Substitutions in an antibody Fv directed at the RNase III domain of ribonuclease 3

The surface covered by the binder was a largely helical face of the RNase III domain of ribonuclease 3 from Nitratidesulfovibrio vulgaris. It combined a hydrophobic patch with several arginines and an aspartate, and took in a short loop between helices. All structures and binding outcomes described here were computed, and none was measured.

Target sequence: VDELQKTIGHRFGDMELLLTAMTHSSWANEQAVPVEHNERLEFLGDAVLELCVSEELFRRFPSAREGDLTRMRSRLVSKPSLEGVARELRLDMSLRLGKGEESQGGRERGSLLSDALEAMLGAVFLDAG

Starting Fv, comprising the heavy and light variable domains: VH: QVQLVQSGAEVKKPGASVKVSCKAFGYTFTDSDIHWVRQAPGQGLEWVGWILILTNDTNYAQKFQGRVTMTRDTSISTAYMELSRLRSDDTAVYYCAREELPRPALDIWGQGTMVTVSS VL: DIQMTQSPSSVSASVGDRVTIACRASESIEDYLNWYQQRPGKAPQLLIYAADTLESGVPSRFSGSGSGTDFTLTINSLQPEDFATYYCQQSASDDYTFGGGTKLEIK

Structure prediction before any mutation:
Amino acid sequence: VDELQKTIGHRFGDMELLLTAMTHSSWANEQAVPVEHNERLEFLGDAVLELCVSEELFRRFPSAREGDLTRMRSRLVSKPSLEGVARELRLDMSLRLGKGEESQGGRERGSLLSDALEAMLGAVFLDAG
Amino acid sequence: QVQLVQSGAEVKKPGASVKVSCKAFGYTFTDSDIHWVRQAPGQGLEWVGWILILTNDTNYAQKFQGRVTMTRDTSISTAYMELSRLRSDDTAVYYCAREELPRPALDIWGQGTMVTVSS
Amino acid sequence: DIQMTQSPSSVSASVGDRVTIACRASESIEDYLNWYQQRPGKAPQLLIYAADTLESGVPSRFSGSGSGTDFTLTINSLQPEDFATYYCQQSASDDYTFGGGTKLEIK
């Protein structure tokens, strides 16, 4: 977790946000007490990602047509692109997975990695504002 | 000067692999996709695929799925296309071409790399 | 895949003629249609993007029109250097496709 904070360049004030972002529902469901998993942070993070990418495209390409910006944004935020970024950040090493999900190769599954990336962005947004 | 410079001609036997390089000059490499387009002798242009330089995402034409791999090295502004299990009908000139984002057009083309597959 | 059909496959014309080349898409591509010129032994060059916008440095005798599925490239007052093969190409989908090409020959 300390290495993940260095990699993304953000030190969490509320560490539970980062832990929740890295928590798959399979792990949370195995706990004796209720533990929040990352699905709601993923929901938030999706909007954060869209906004941030849109702002960067708007600023960087002031002469571009709106349709071209929309098409470029969809390419940049695609699940394959998010999976690629998540693997480069080594999010697989920080995921908390239940025993069944782990044994079925969930730590390497692209959809879980892309979802965790979005959840982490949601967590960074809530922690930093 | 904006340009794409490709590696030299290759002669390969059926079943081998080939890796063509495409080095970019004069622009911000990560602001682009690189497309690969081939042209068999006397034939038209055939799209092979693209690589989004920023994220490493790739998209390949269905007929090349499973035989082509596109990669890039942003530290040296170079894209690569590797085609495996070569057949004689893979003999073609292979072009790399820039899509300068966000404009969806291939505005700068490399000089082409002739790949000849013969027994 | 969006199929692109060009017609004619070849055309013979004289210097000074007006030449029109057609390109049809199998489904609507809005204006995501590009035209390329390829001279013998050379790489293709972008002529027109977004159906009707000339690339910088392209002579004004070239023009493009159309939207949806039907597009045309027009060369007014054909010059000797226009002897080449012309390709349309759609960029509406992630899987780009080219038309079959139109070879322009001088009579």

Residues were numbered sequentially along each chain, not by an antibody scheme. In the starting model, heavy CDR3 lay across target F61, A64, D68, L69 and M72, while heavy CDR2 reached target P80 and S81. Target R75 was surrounded by acidic, aromatic and aliphatic side chains, with both chains contributing. Target R60 paired with heavy D31, and target R65 with light D31. Each mutant was made from, and compared with, the best design up to that point, termed the template.

1. In terms of predicted binding, heavy P102E was neither a gain nor a loss, and the starting design remained the template. The proline, in heavy CDR3, had rested against target F61, A64, D68, L69 and M72, of which the glutamate retained only F61 and M72. Its neighbours heavy L101 and P104 also lost their contacts with target M72 and D68, respectively. The flexible glutamate may have laid its methylene groups on the patch with its charge towards solvent, although the contacts did not explain why the reduced packing went unpenalised.

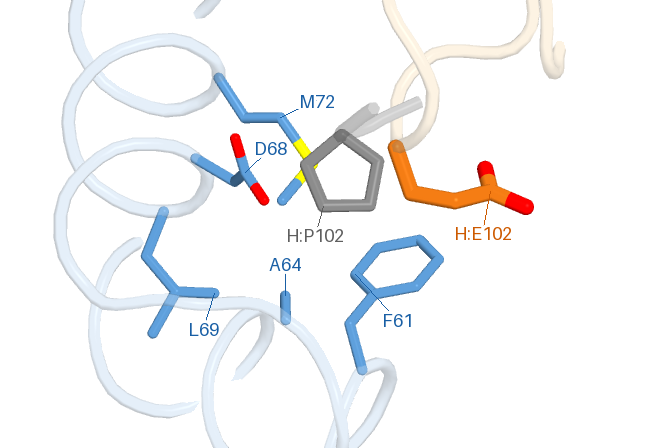
Heavy P102E, with the old side chain in gray, the new one in orange, and target F61, A64, D68, L69 and M72 in blue. Each close-up shows one of several predicted models, with close polar atoms joined by dashes; a bond that most other predictions lack is treated as absent in the text.

2. The modelled interaction of the heavy W50E mutant lost strength against the template, and the substitution was discarded. The tryptophan, in heavy CDR2, had lain against target R75. A glutamate could in principle pair with that arginine, but the mutant could not be placed reliably on the target. Loss of the broad indole surface may have been responsible, as may the addition of another acid where heavy D33, heavy E99 and light D94 already converged.

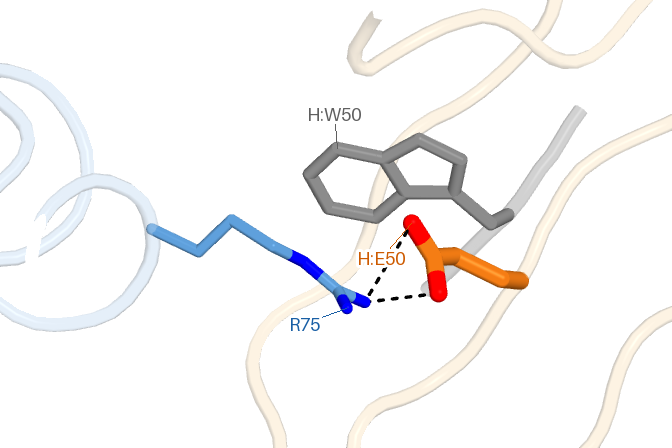
Heavy W50E, shown with target R75.

3. For the heavy P104D mutant, binding was predicted to deteriorate severely, so the template was retained. This heavy CDR3 proline had touched target D68, whereas no dependable arrangement of the complex emerged with aspartate. A carboxylate so near target D68 would plausibly be repelled, and removing the proline ring may also have loosened the loop.

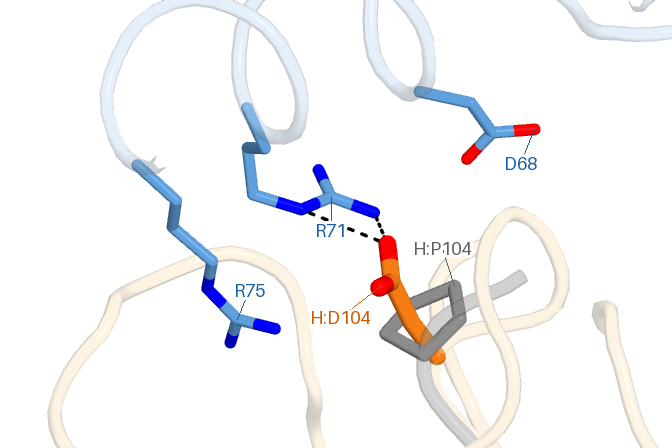
Heavy P104D, shown with target D68, R71 and R75.

4. The light D31A mutant lost predicted affinity and was not carried forward. The aspartate, in light CDR1, had formed a salt bridge with R65 in the target loop, which a methyl group cannot do. The mutant's binding mode was too uncertain to assign new contacts, but the result suggested that this charge pair helped to anchor the light chain.

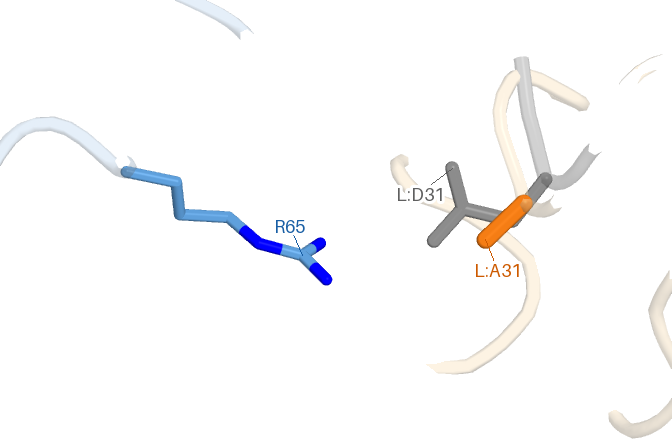
Light D31A, shown with target R65.

5. In terms of computed binding, heavy P102L was a step backward from the template and was set aside. The proline's contacts with target F61, A64, D68, L69 and M72 gave way to a complex that could not be modelled with confidence. Since glutamate had been tolerated here, hydrophobicity alone did not appear to govern the site. Leucine, with its bulky forked end, may have been harder to accommodate than a compact ring or a more adaptable polar chain.

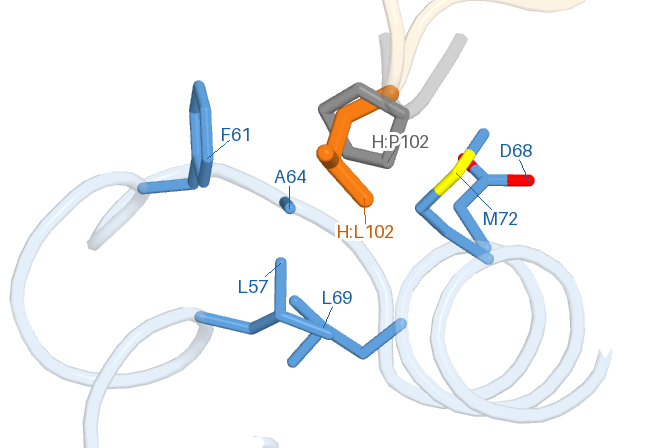
Heavy P102L among target L57, F61, A64, D68, L69 and M72.

6. The modelled interaction of the light D94Y mutant kept the strength of the template, which was left unchanged. In light CDR3, a salt bridge to target R75 was exchanged for packing against target R71 and R75 and a hydrogen bond to the backbone of target R71. Elsewhere, heavy T55 gained contact with target V85, heavy P104 parted from target D68, and light Y96 lost its hydrogen bond to target R75. These gains and losses apparently cancelled.

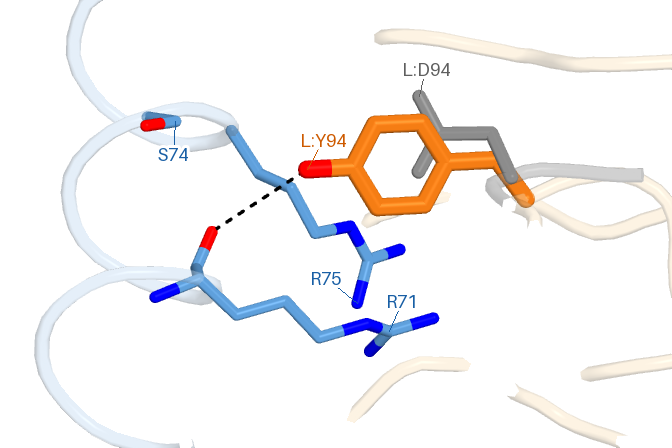
Light D94Y, shown with target R71, S74 and R75.

7. For the heavy L101M mutant, binding was predicted to improve, and it became the template. The leucine, in heavy CDR3, had contacted target M72 alone, whereas methionine reached both M72 and F61 of the target. Its longer, unbranched side chain probably conformed more closely to the hydrophobic patch. The contact with target F61 came and went in later models, however, and so offered only a tentative explanation.

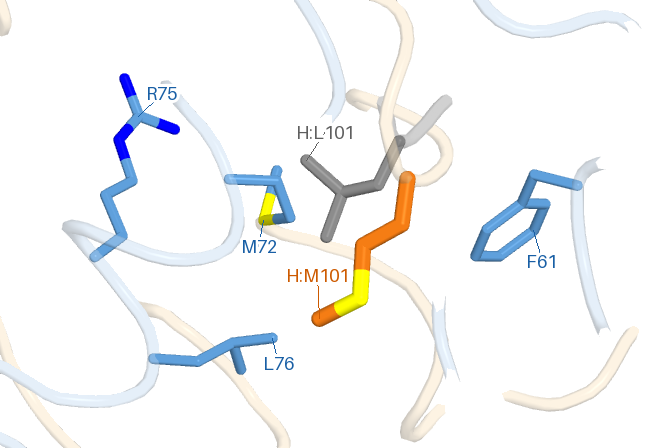
Heavy L101M, shown with target F61, M72, R75 and L76.

8. The heavy D33L mutant gained predicted affinity, and the substitution joined heavy L101M in the template. This heavy CDR1 position gave up a salt bridge to target R75 and instead lay against target M72, while heavy W50 lost contact with target R75. Burying a carboxylate carries a desolvation cost, and heavy E99 and light D94 remained to balance the arginine. Extending the nonpolar cover over target M72 may therefore have been worth more than an additional charge pair.

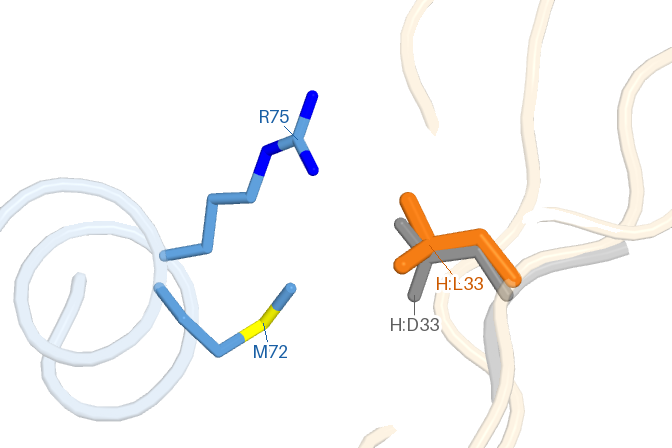
Heavy D33L beside target M72 and R75.

9. In terms of predicted binding, heavy T55I was a step backward, and the template kept its threonine. That heavy CDR2 residue had hydrogen-bonded to target S81 and nestled against target S81 and V85, while isoleucine touched target L76 instead. Packing was also lost between heavy L33 and target M72, heavy L52 and target R75, and heavy D57 and target P80. New hydrogen bonds, from heavy D57 to target S81 and from the light A92 backbone to target R71, did not compensate, nor did contact between heavy M101 and target F61. The threonine hydroxyl may thus have helped to hold the loop in register.

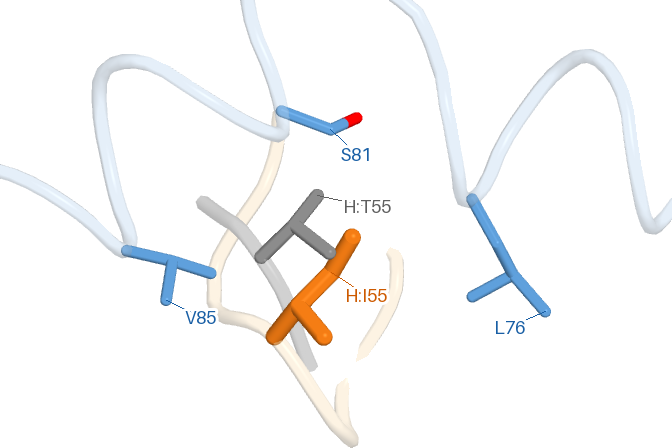
Heavy T55I, shown with target L76, S81 and V85.

10. The computed interaction of the light S93F mutant was about as strong as that of the template, and the substitution was not adopted. Serine and phenylalanine alike only grazed target R71 from this light CDR3 position, although the backbone of light A92 gained a hydrogen bond to that arginine. The added ring seemingly found little surface to bury.

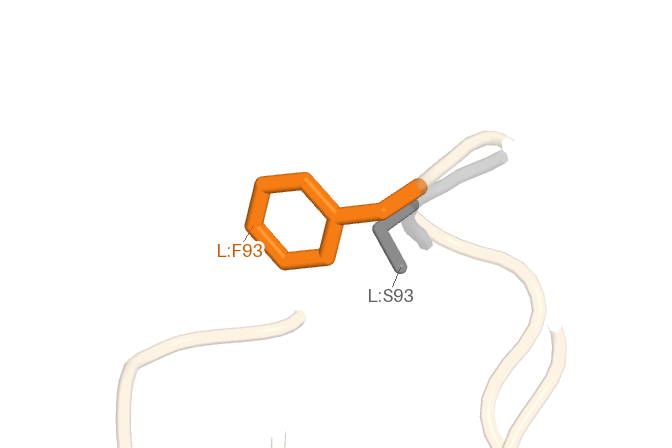
Light S93F, with no target residue near enough to be drawn.

11. For the heavy P102Y mutant, binding was expected to deteriorate sharply, and the proline stayed. Tyrosine preserved the contacts with target F61 and A64 but lost those with target D68, L69 and M72. Heavy L33, heavy P104 and light Y32 also ceased to rest on target M72, D68 and R71, respectively, although heavy M101 reached target L76 and light Y96 hydrogen-bonded to target R71. As with leucine, excess bulk was the likely cause, the large ring perhaps propping the loop away from the surface.

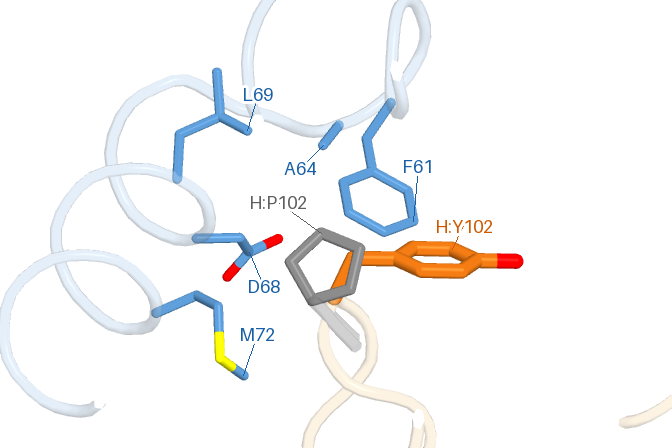
Heavy P102Y among target F61, A64, D68, L69 and M72.

12. The heavy D57A mutant gained affinity in the model and became the template. In heavy CDR2, aspartate had touched only target P80, whereas alanine met target P80 and S81. Heavy L33 and W50 both gained packing against target R75, while heavy P102 lost contact with target M72. A small, uncharged side chain may have let the loop settle closer to the helix without the cost of desolvating an acid.

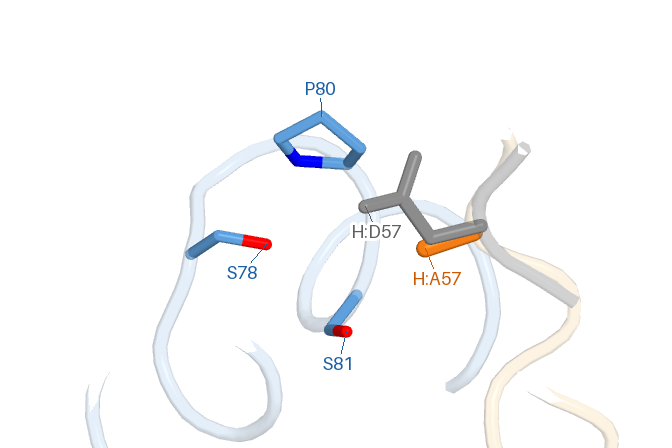
Heavy D57A, shown with target S78, P80 and S81.

13. In terms of modelled binding, light D52S was neither a gain nor a loss, and the template stood. Neither residue made a persistent contact with the target from this light CDR2 position, which probably accounted for the indifference. Heavy P102 regained its contact with target M72, without evident benefit.

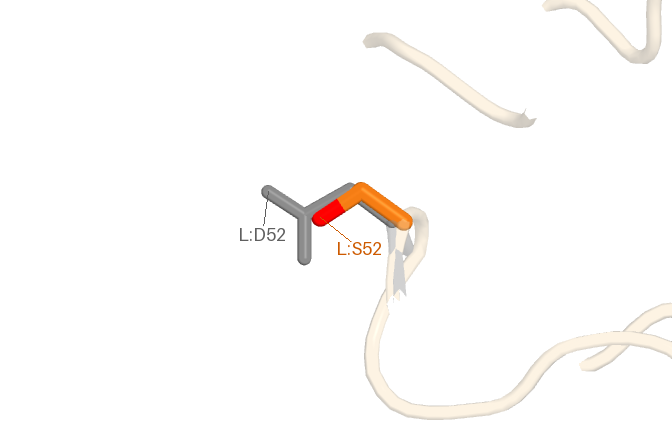
Light D52S, with no target residue close enough to appear.

14. The predicted interaction of the light A92Y mutant kept the strength of the template, so alanine was retained. This light CDR3 residue had merely brushed target R71, whereas tyrosine lay against it and formed a hydrogen bond to it through the binder's backbone. Heavy P102 again recovered contact with target M72. The contacts did not explain the absence of a gain, though packing on a flexible surface arginine may be worth little.

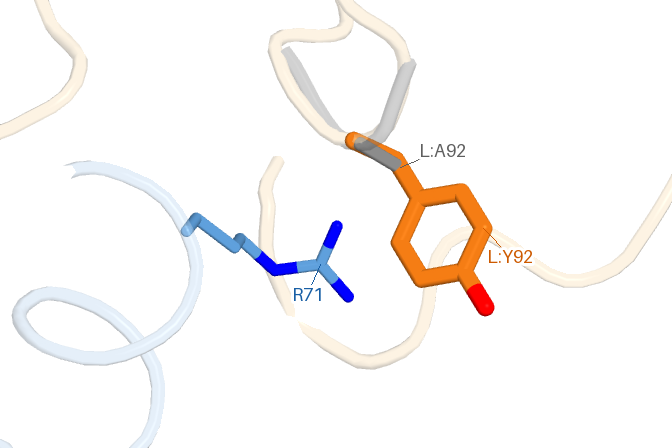
Light A92Y beside target R71.

15. For the heavy P102V mutant, binding was predicted to persist essentially unchanged, and the template was kept. Valine maintained contact with target F61 and A64 and exchanged target D68 and L69 for M72. Heavy M101 gained contacts with target F61 and L76, while heavy P104 lost target D68. Valine is close to proline in size, so its tolerance fitted a site that accepted compact or adaptable side chains more readily than leucine or tyrosine.

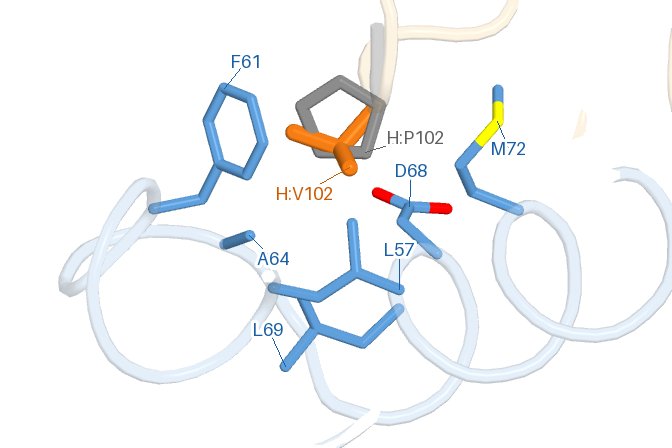
Heavy P102V among target L57, F61, A64, D68, L69 and M72.

The best design overall was mutant 12, which combined heavy L101M, D33L and D57A. It was predicted to bind far better than the starting Fv, and its interface was modelled with confidence.

Final sequence: VH: QVQLVQSGAEVKKPGASVKVSCKAFGYTFTDSLIHWVRQAPGQGLEWVGWILILTNATNYAQKFQGRVTMTRDTSISTAYMELSRLRSDDTAVYYCAREEMPRPALDIWGQGTMVTVSS VL: DIQMTQSPSSVSASVGDRVTIACRASESIEDYLNWYQQRPGKAPQLLIYAADTLESGVPSRFSGSGSGTDFTLTINSLQPEDFATYYCQQSASDDYTFGGGTKLEIK

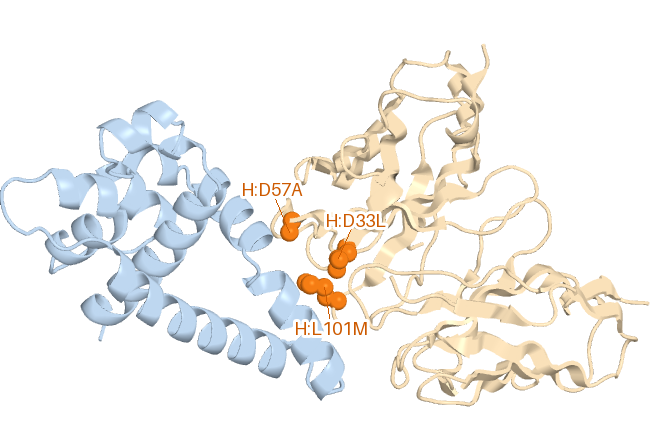
The final complex, with the target in pale blue, the binder in pale orange, and the side chains from heavy D33L, D57A and L101M as orange spheres.

Taken together, the predictions favoured a mixed environment around target R75. Heavy E99 and light D94 supplied salt bridges, light Y96 a hydrogen bond, and heavy L33, W50 and L52 nonpolar packing. More acid was not better: leucine was preferred to aspartate at heavy 33 and tryptophan to glutamate at heavy 50, while tyrosine could stand in at light 94. Opposite target R65, by contrast, aspartate at light 31 was preferred to alanine. The final model also paired heavy D31 with target R60, heavy framework R72 with target E88, and light Y32 with target D68 and R71, but these positions were not tested.

Over the hydrophobic patch, the predictions favoured methionine at heavy 101, a compact residue such as proline or valine at heavy 102 (although glutamate was tolerated), and proline at heavy 104. Near target P80 and S81, they favoured a hydrogen-bonding threonine at heavy 55 and a small, neutral alanine at heavy 57. They disfavoured leucine and especially tyrosine at heavy 102, aspartate facing target D68 from heavy 104, and isoleucine at heavy 55, and they showed no advantage for aromatic rings at light 92 or 93 or for serine at light 52.